Reading a minibinder interface on Complex III subunit VII

A tryptophan on a helix near the start of Complex III subunit VII is the landmark of this binding site. The target is a small subunit of a respiratory complex in eukaryotic mitochondria. The site also takes in several tyrosines, a leucine-bearing stretch that runs into a loop, and part of a later helix.

The target sequence is: MEPFHRVVGSWYRKQVQKELVKYGLRYDDLLDPKMNLDVKEALNRLPQREVDLRNQRIKRAIDISQKHTELPDELKKLQTPFNFYLKPVVEKIEAENAERAELGTGKPYDRQIP

The 67-residue minibinder starts as: SEHFYHHMGDEELVLFYFIFAPHLFMEFLFKFMAKNGLDPESDEDITKAYKLISKKEAIEYIERKLQ

Predicted structure:
Amino acid sequence: MEPFHRVVGSWYRKQVQKELVKYGLRYDDLLDPKMNLDVKEALNRLPQREVDLRNQRIKRAIDISQKHTELPDELKKLQTPFNFYLKPVVEKIEAENAERAELGTGKPYDRQIP
Amino acid sequence: SEHFYHHMGDEELVLFYFIFAPHLFMEFLFKFMAKNGLDPESDEDITKAYKLISKKEAIEYIERKLQ
């Protein structure tokens, strides 16, 4: 576990960035709505334009992968693999779910909530 | 629209596991490094190991552990 902390830091982040850039992907493009209901809801809240752009990035990545090639170097420079566009939406959903669970399990009377 | 991992070959599935199962992936990688005399404290040796591993073997290891 101790070596894992160091490797997950600097080296891991650099390698993840390099791999995502090869396919023109963002980290959050790989989050699966079929495996995570909060991701599914986050995608439902995302503006349709952003959902369409996500889908286009994924379609491009599939094509690149099937051809066993990489994104051209000039396009690699334009990539933003760590634009975590779903993360803040998922975090908001998680907070909303935690609040509902707290209100439903042990605090039926909070009369100070407007 | 189709999701990326529905069309994954070995290279893409390794990327998926590298991102979403990093403990298991790194366990496999460090075992490979030990067998090949590579230094787990060396970023250069870790990168070399990453390039040298069999993607199929890494996938098999991770999937066996996820049972």
């Amino acid at each position: 576990m101790e070596p894992f902390h160091r490797v997950v830091g600097s080296w891991y982040r650099k390698q993840v960035q390099k791999e995502l850039v090869k396919y023109g992907l963002r980290y959050d493009d790989l989050l699966d709505p079929k495996m995570n209901l909060d991701v599914k809801e986050a995608l439902n809240r995302l503006p349709q334009r952003e959902v369409d752009l996500r889908n286009q990035r994924i379609k491009r990545a599939i094509d690149i992968s099937q051809k066993h090639t990489e994104l051209p170097d000039e396009l690699k420079k334009l990539q933003t693999p760590f634009n975590f566009y779903l993360k803040p939406v998922v975090e908001k959903i998680e907070a909303e779910n935690a609040e509902r669970a707290e209100l439903g399990t042990g605090k039926p009377y909070d009369r100070q909530i407007p | 629209s189709e999701h990326f991992y529905h069309h994954m070959g070995d290279e893409e599935l390794v990327l998926f596991y590298f991102i979403f199962a990093p403990h298991l992936f790194m366990e496999f990688l460090f075992k490979f490094m030990a067998k090949n005399g590579l230094d787990p404290e060396s970023d250069e040796d870790i990168t070399k190991a990453y390039k040298l591993i069999s993607k199929k073997e890494a996938i098999e290891y991770i999937e066996r552990k996820l049972q």

All structures and binding effects here are model predictions, so experiments might tell a different story. Every mutation is in the binder, and each mutant is built on and compared with the current lead, the best design so far.

What happens with Phe20→Asn? This phenylalanine, on the binder's second helix, rests against the target's Tyr27, Leu30 and Leu31. The modelled interface improves greatly, and the mutant becomes the current lead. Asn20 hydrogen-bonds to the target backbone at Leu30 and Asp32 and touches Met35. Loops often leave backbone groups without partners, and a small amide probably suits these better than a ring does.

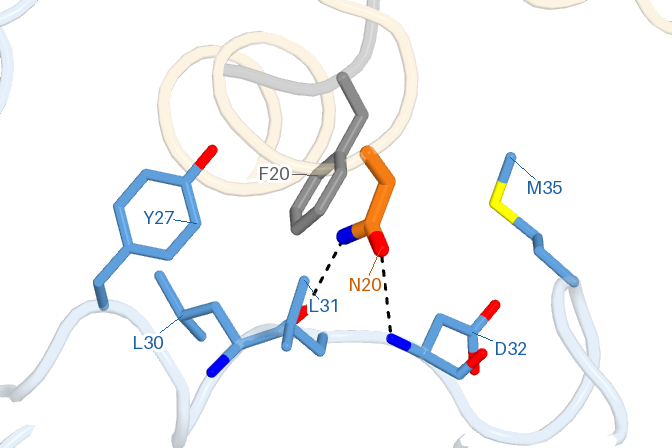
Phe20→Asn, with the old side chain in gray, the new one in orange, and target residues Tyr27, Leu30, Leu31, Asp32 and Met35 in blue. Throughout, dashed lines are the polar contacts of just the one model drawn; the text goes by what most predictions agree on, which may be fewer bonds.

How does Thr47→Phe fare on the fourth helix, where the threonine hydrogen-bonds to the target's Trp11? It scores far below the current lead. The new ring lies against the target's Trp11 and Gln15 but cannot make that hydrogen bond, and the extra bulk appears to be a poor substitute.

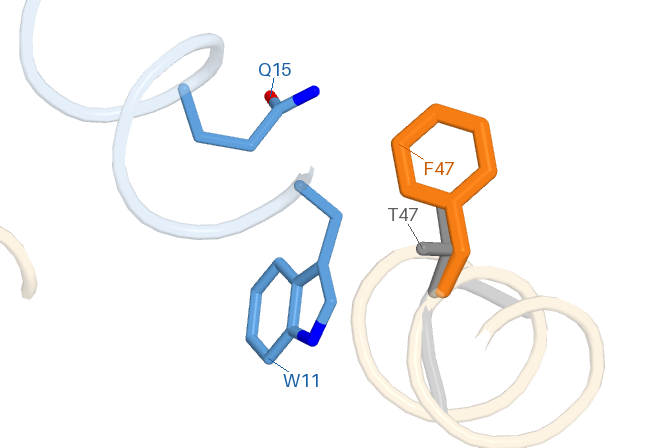
Thr47→Phe beside target Trp11 and Gln15, with the old binder laid onto the new pose.

Does His7→Phe matter, given that this first-helix histidine leans on the target's Ile62? Predicted binding is about the same, so the histidine stays. Phenylalanine meets the same isoleucine, which suggests that either ring can supply this contact.

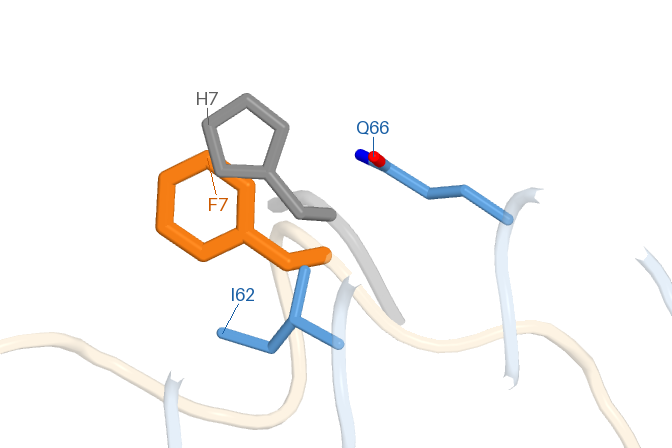
His7→Phe with target Ile62 and Gln66.

What does Ile19→Trp do on the second helix, where isoleucine sits against the target's Tyr27 and Leu30? The modelled interface deteriorates sharply. The binder can no longer be placed reliably, so there are no new contacts to read. Tryptophan may simply be too large for the space.

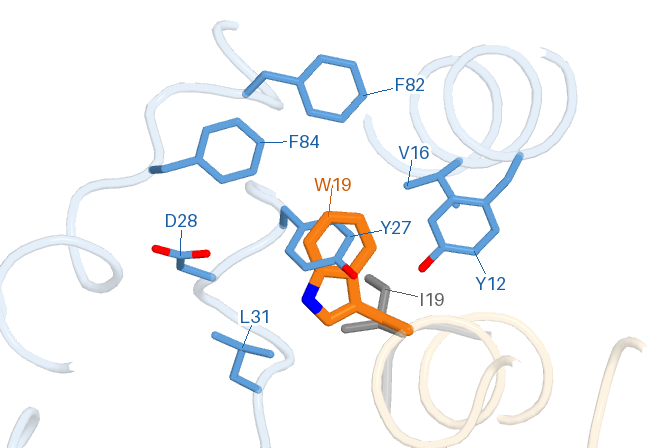
Ile19→Trp laid onto the earlier design's pose, among target residues including Tyr12, Val16, Tyr27 and Leu31.

What about Glu12→Leu + Phe16→Lys + Ile19→Arg, all on the second helix? Glu12 hydrogen-bonds to the target's Tyr23 and Ser65, Phe16 touches its Asp32 and Met35, and Ile19 meets its Tyr27 and Leu30. The combination is predicted to weaken binding. Leu12 still touches target Tyr23, Lys16 forms a salt bridge with target Asp32, and Arg19 lies along the target's Tyr27, Leu30 and Leu31, while the binder as a whole shifts. A charge among those nonpolar side chains is a plausible cost, but the three effects cannot be separated.

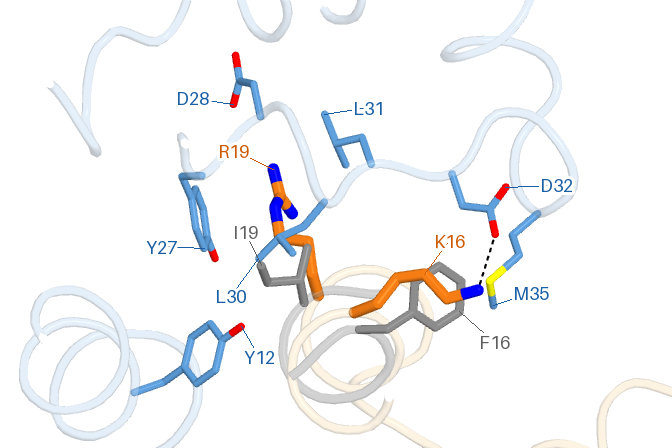
Ile19→Arg and Phe16→Lys, with target residues including Tyr27, Leu30, Leu31, Asp32 and Met35.

Where does Asn20→Trp rank, replacing the amide that bonds to the target backbone at Leu30 and Asp32? The modelled interaction gets much weaker, and no dependable binding arrangement emerges. Both aromatic residues tried here trail asparagine, consistent with a spot that favors compact hydrogen-bonding groups.

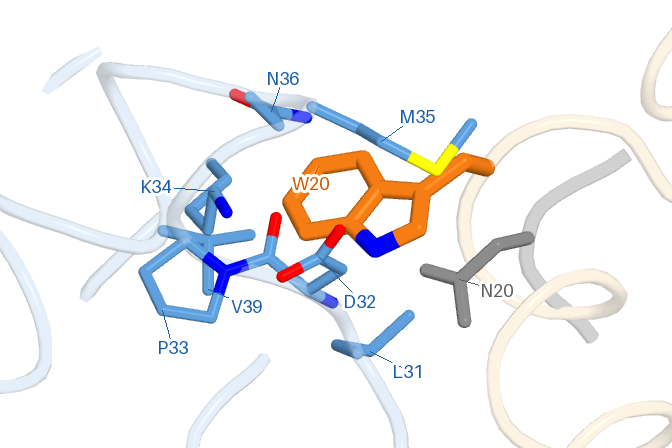
Asn20→Trp laid onto the earlier design's pose, near target residues including Leu31, Asp32, Lys34 and Met35.

What comes of Tyr5→Leu + Phe16→Tyr + Glu41→Arg? In the current lead, Tyr5 on the first helix has no consistent partner, Phe16 touches the target's Asp32 and Met35, and Glu41, in a loop, touches its Pro3. The mutant scores about level with the current lead and is not kept. Leu5 also lacks a steady contact, Tyr16 adds a hydrogen bond to target Asp32, and Arg41 rests on target Phe4. Each change may be tolerated, or their effects may cancel.

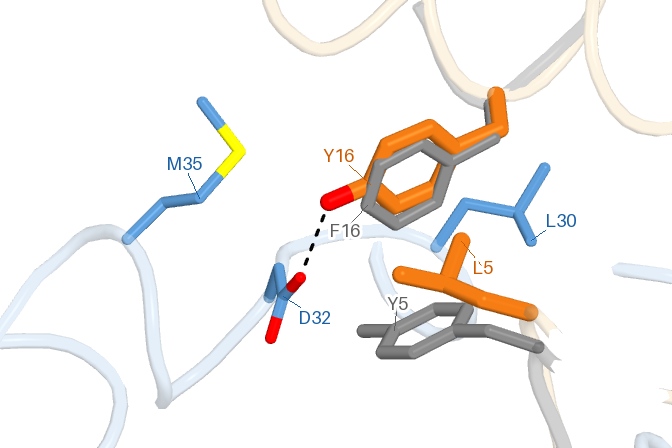
Phe16→Tyr and Tyr5→Leu with target Leu30, Asp32 and Met35.

How does Tyr5→Thr + Phe16→Tyr + Ile19→Leu compare? It alters the same unengaged Tyr5 and loop-facing Phe16, along with the isoleucine on the target's Tyr27 and Leu30. It is predicted to weaken binding greatly. Thr5 finds no regular partner, Tyr16 bonds to target Asp32, and Leu19 keeps isoleucine's contacts while adding target Val16. These contacts do not explain the drop. Isoleucine's exact shape may matter, though this mutant does not isolate it.

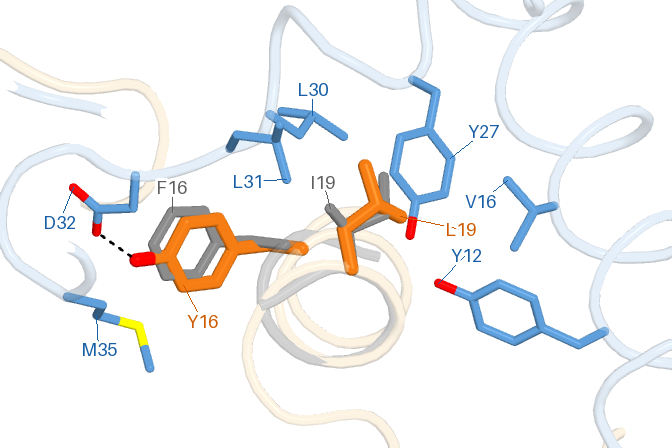
Ile19→Leu and Phe16→Tyr, with target residues including Val16, Tyr27, Leu30 and Asp32.

What is the effect of Leu66→Trp on the fifth helix, where leucine touches the target's Met35? The mutant scores below the current lead. Tryptophan reaches only the same methionine, and a salt bridge between binder Glu2 and target Lys34 disappears. The larger ring seems to bring bulk without any new partner.

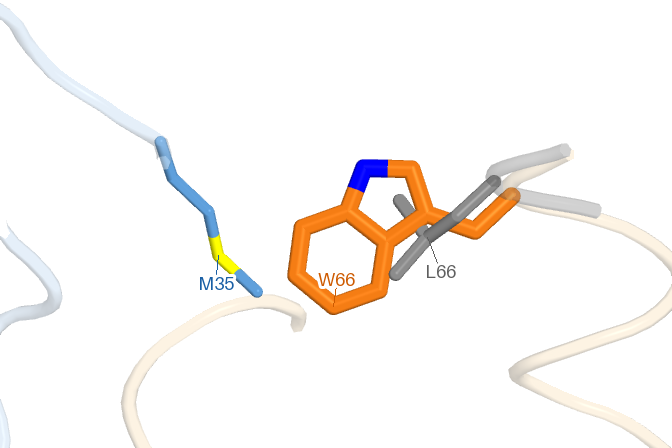
Leu66→Trp next to target Met35.

And Glu41→Ile, at the loop position that touches the target's Pro3? The modelled interface deteriorates severely, leaving the binder's placement uncertain. Arginine was tolerated here in a combination, so the negative charge is probably not essential. The loop may instead prefer a flexible, polar side chain to a branched, oily one.

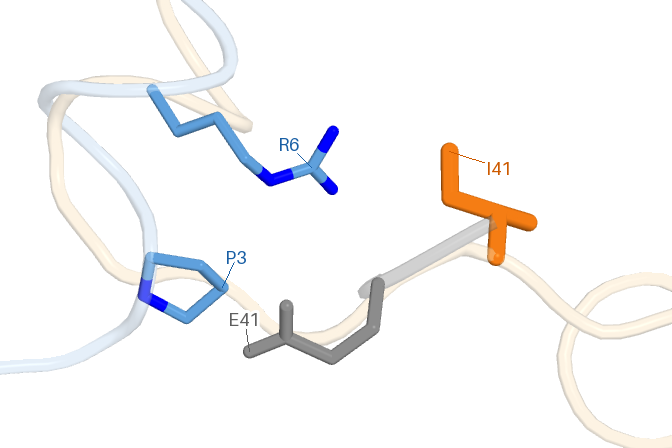
Glu41→Ile laid onto the earlier design's pose, with target Pro3 and Arg6.

What follows from Leu15→Asn? This second-helix leucine nestles among the target's Glu19, Leu20 and Leu30. The modelled interaction gets far weaker. Asn15 hydrogen-bonds to target Glu19 but loses both leucines, and one polar bond apparently cannot repay the missing hydrophobic contact.

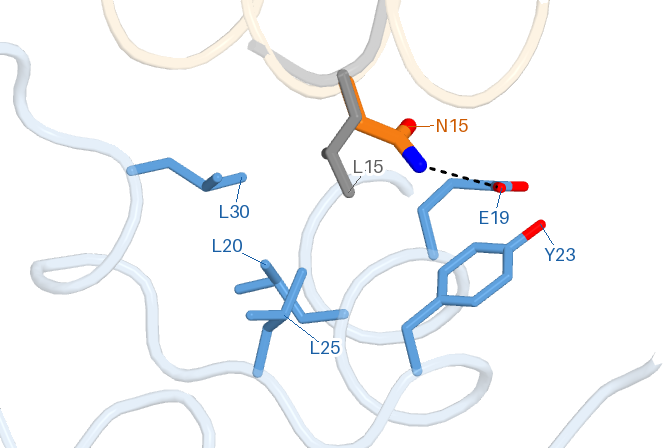
Leu15→Asn with target Glu19, Leu20, Tyr23, Leu25 and Leu30.

Does Ile46→Leu make a difference on the fourth helix, where isoleucine presses against the target's Trp11? It is predicted to strengthen binding, and this mutant becomes the current lead. Leu46 touches the same tryptophan, while binder Ile19 gains contact with target Val16. Moving the branch point may ease the fit, and leucine generally suits helices better, but the contacts alone do not settle the reason.

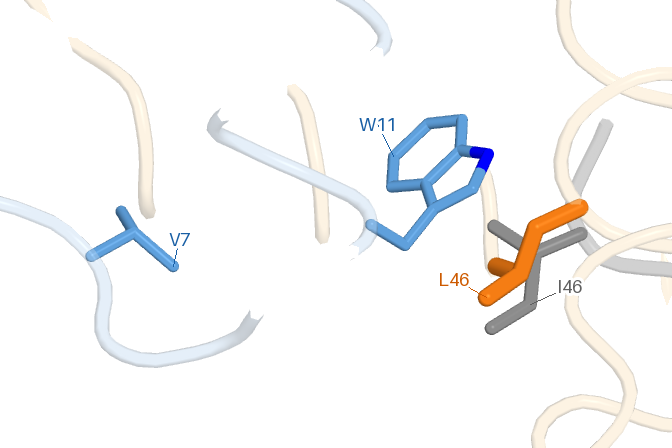
Ile46→Leu with target Val7 and Trp11.

How does the current lead respond to Leu15→Ala, again at the leucine touching the target's Glu19, Leu20 and Leu30? The mutant scores far below it. Of those three, alanine reaches only Glu19. Like asparagine, it gives up the two target leucines, supporting the idea that this position needs a sizeable hydrophobic side chain.

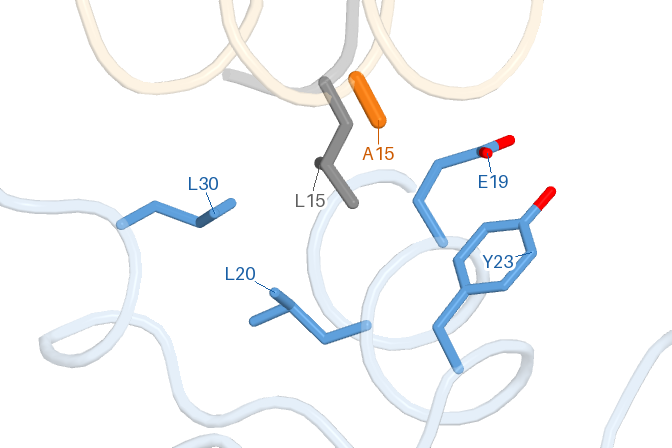
Leu15→Ala with target Glu19, Leu20, Tyr23 and Leu30.

What does Glu11→Phe + Pro22→Met + Tyr50→Gln bring? Glu11 on the second helix grazes the target's Tyr23, Pro22 on the third meets its Val7 and Tyr12, and Tyr50 on the fourth covers its Trp11, Gln15 and Glu19. The modelled interface deteriorates greatly, with no trustworthy structure to inspect. Losing the broad tyrosine contact or the rigid proline could matter, but no single mutation can be blamed.

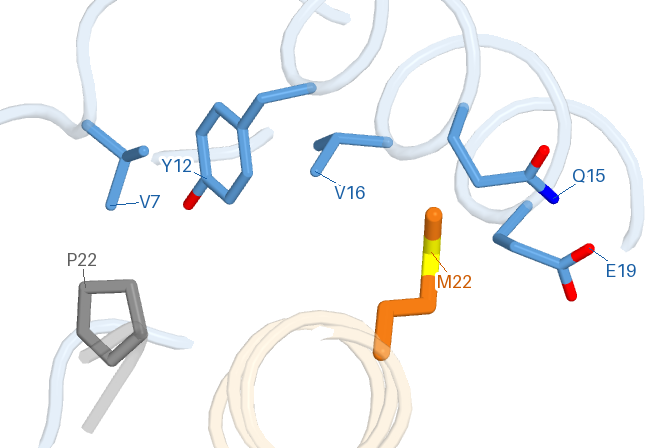
Pro22→Met laid onto the earlier design's pose, with target residues including Val7, Tyr12 and Gln15.

What happens with Glu2→His + Glu12→Leu + Asp43→Glu? Glu2, near the binder's tip, now only brushes the target's Lys34, Glu12 hydrogen-bonds to its Tyr23 and Ser65, and Asp43 on the fourth helix touches its Trp11. The modelled interaction gets stronger, and all three mutations pass into the current lead. His2 has no lasting contact. Leu12 fits against the target's Tyr23, Ala61, Ile62 and Ser65, while Glu43 stays on target Trp11 and adds a hydrogen bond to Ser10 and a salt bridge to Lys14. Wider nonpolar contact and a longer acidic reach may both help. Neither is isolated, and Leu12 also appeared in an earlier mutant that ranked lower.

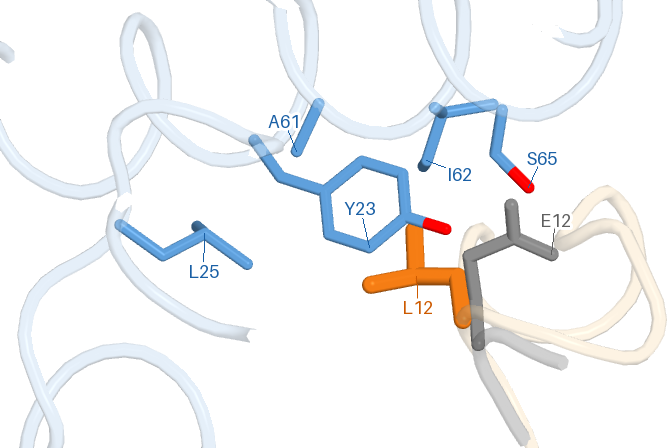
Glu12→Leu with target Tyr23, Leu25, Ala61, Ile62 and Ser65.

How about Pro22→Val, when this third-helix proline now makes only glancing contact with the target's Tyr12? It is predicted to weaken binding substantially. Valine settles against that tyrosine, but the binder moves: its Phe18 loses contact with target Trp11 and a backbone hydrogen bond to target Tyr12, and its Leu15 leaves target Leu20. Proline probably serves by setting the local backbone shape, which positions other residues.

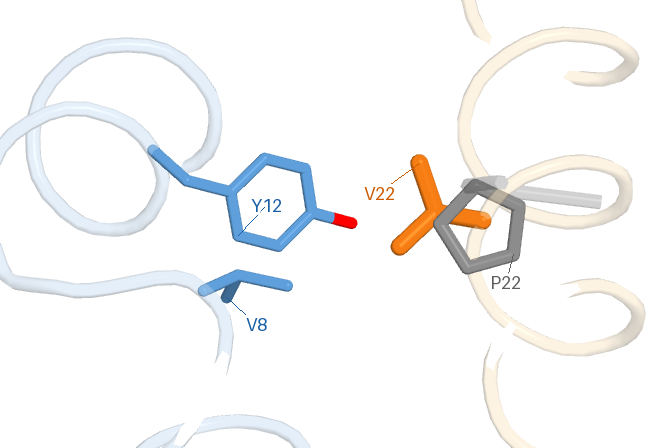
Pro22→Val with target Val8 and Tyr12.

What does Phe16→Tyr do by itself, at the ring lying on the target's Asp32 and Met35? The modelled interface is about as good as before, and the current lead is unchanged. Tyrosine gains a hydrogen bond to the aspartate and loses touch with the methionine, apparently an even trade.

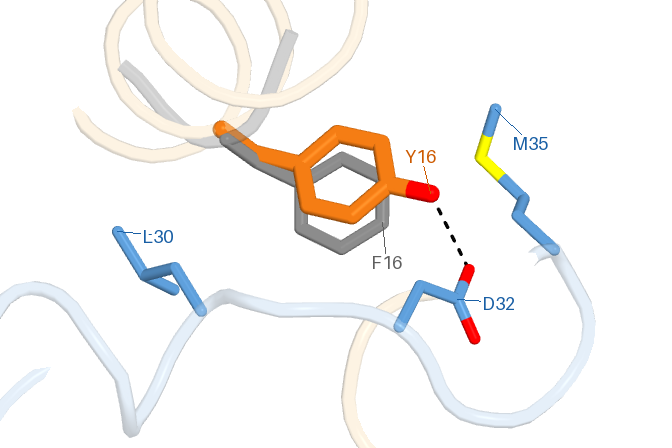
Phe16→Tyr with target Leu30, Asp32 and Met35.

The best design of the series carries Glu2→His + Glu12→Leu + Phe20→Asn + Asp43→Glu + Ile46→Leu. It scores far above the start, and its interface is predicted with confidence.

Its sequence is: SHHFYHHMGDELLVLFYFINAPHLFMEFLFKFMAKNGLDPESEEDLTKAYKLISKKEAIEYIERKLQ

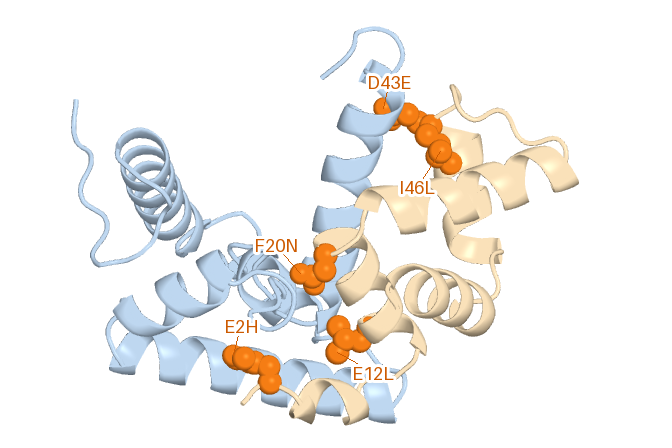
The whole final complex, with the target in pale blue, the binder in pale orange, and side chains that differ from the start as orange spheres.

The predictions favor a binder whose second helix presents a closely fitted hydrophobic face. Leu15 reaches the target's Leu20 and Leu30, Phe18 lies against its Trp11 and Tyr12, and Ile19 meets its Val16, Tyr27 and Leu30. Leu12, favored as part of a combination, extends that face toward the target's Ala61 and Ile62. At binder position 20 the preference turns polar, with asparagine bonding to the target backbone.

Around the target's Trp11, the predictions favor leucine at binder position 46 and a hydrogen-bonding threonine at 47. The best design also keeps Tyr50 there and uses Glu43 to reach the target's Ser10 and Lys14, though neither was tested alone. Binder positions 7 and 16 accept the alternative rings tried.

The changes to avoid, by these predictions, are large aromatics at binder positions 19, 20, 47 and 66, a small or polar residue at 15, and isoleucine at 41. Ile19 and Pro22 are best retained, since every mutant that replaces either one scores below the design it came from.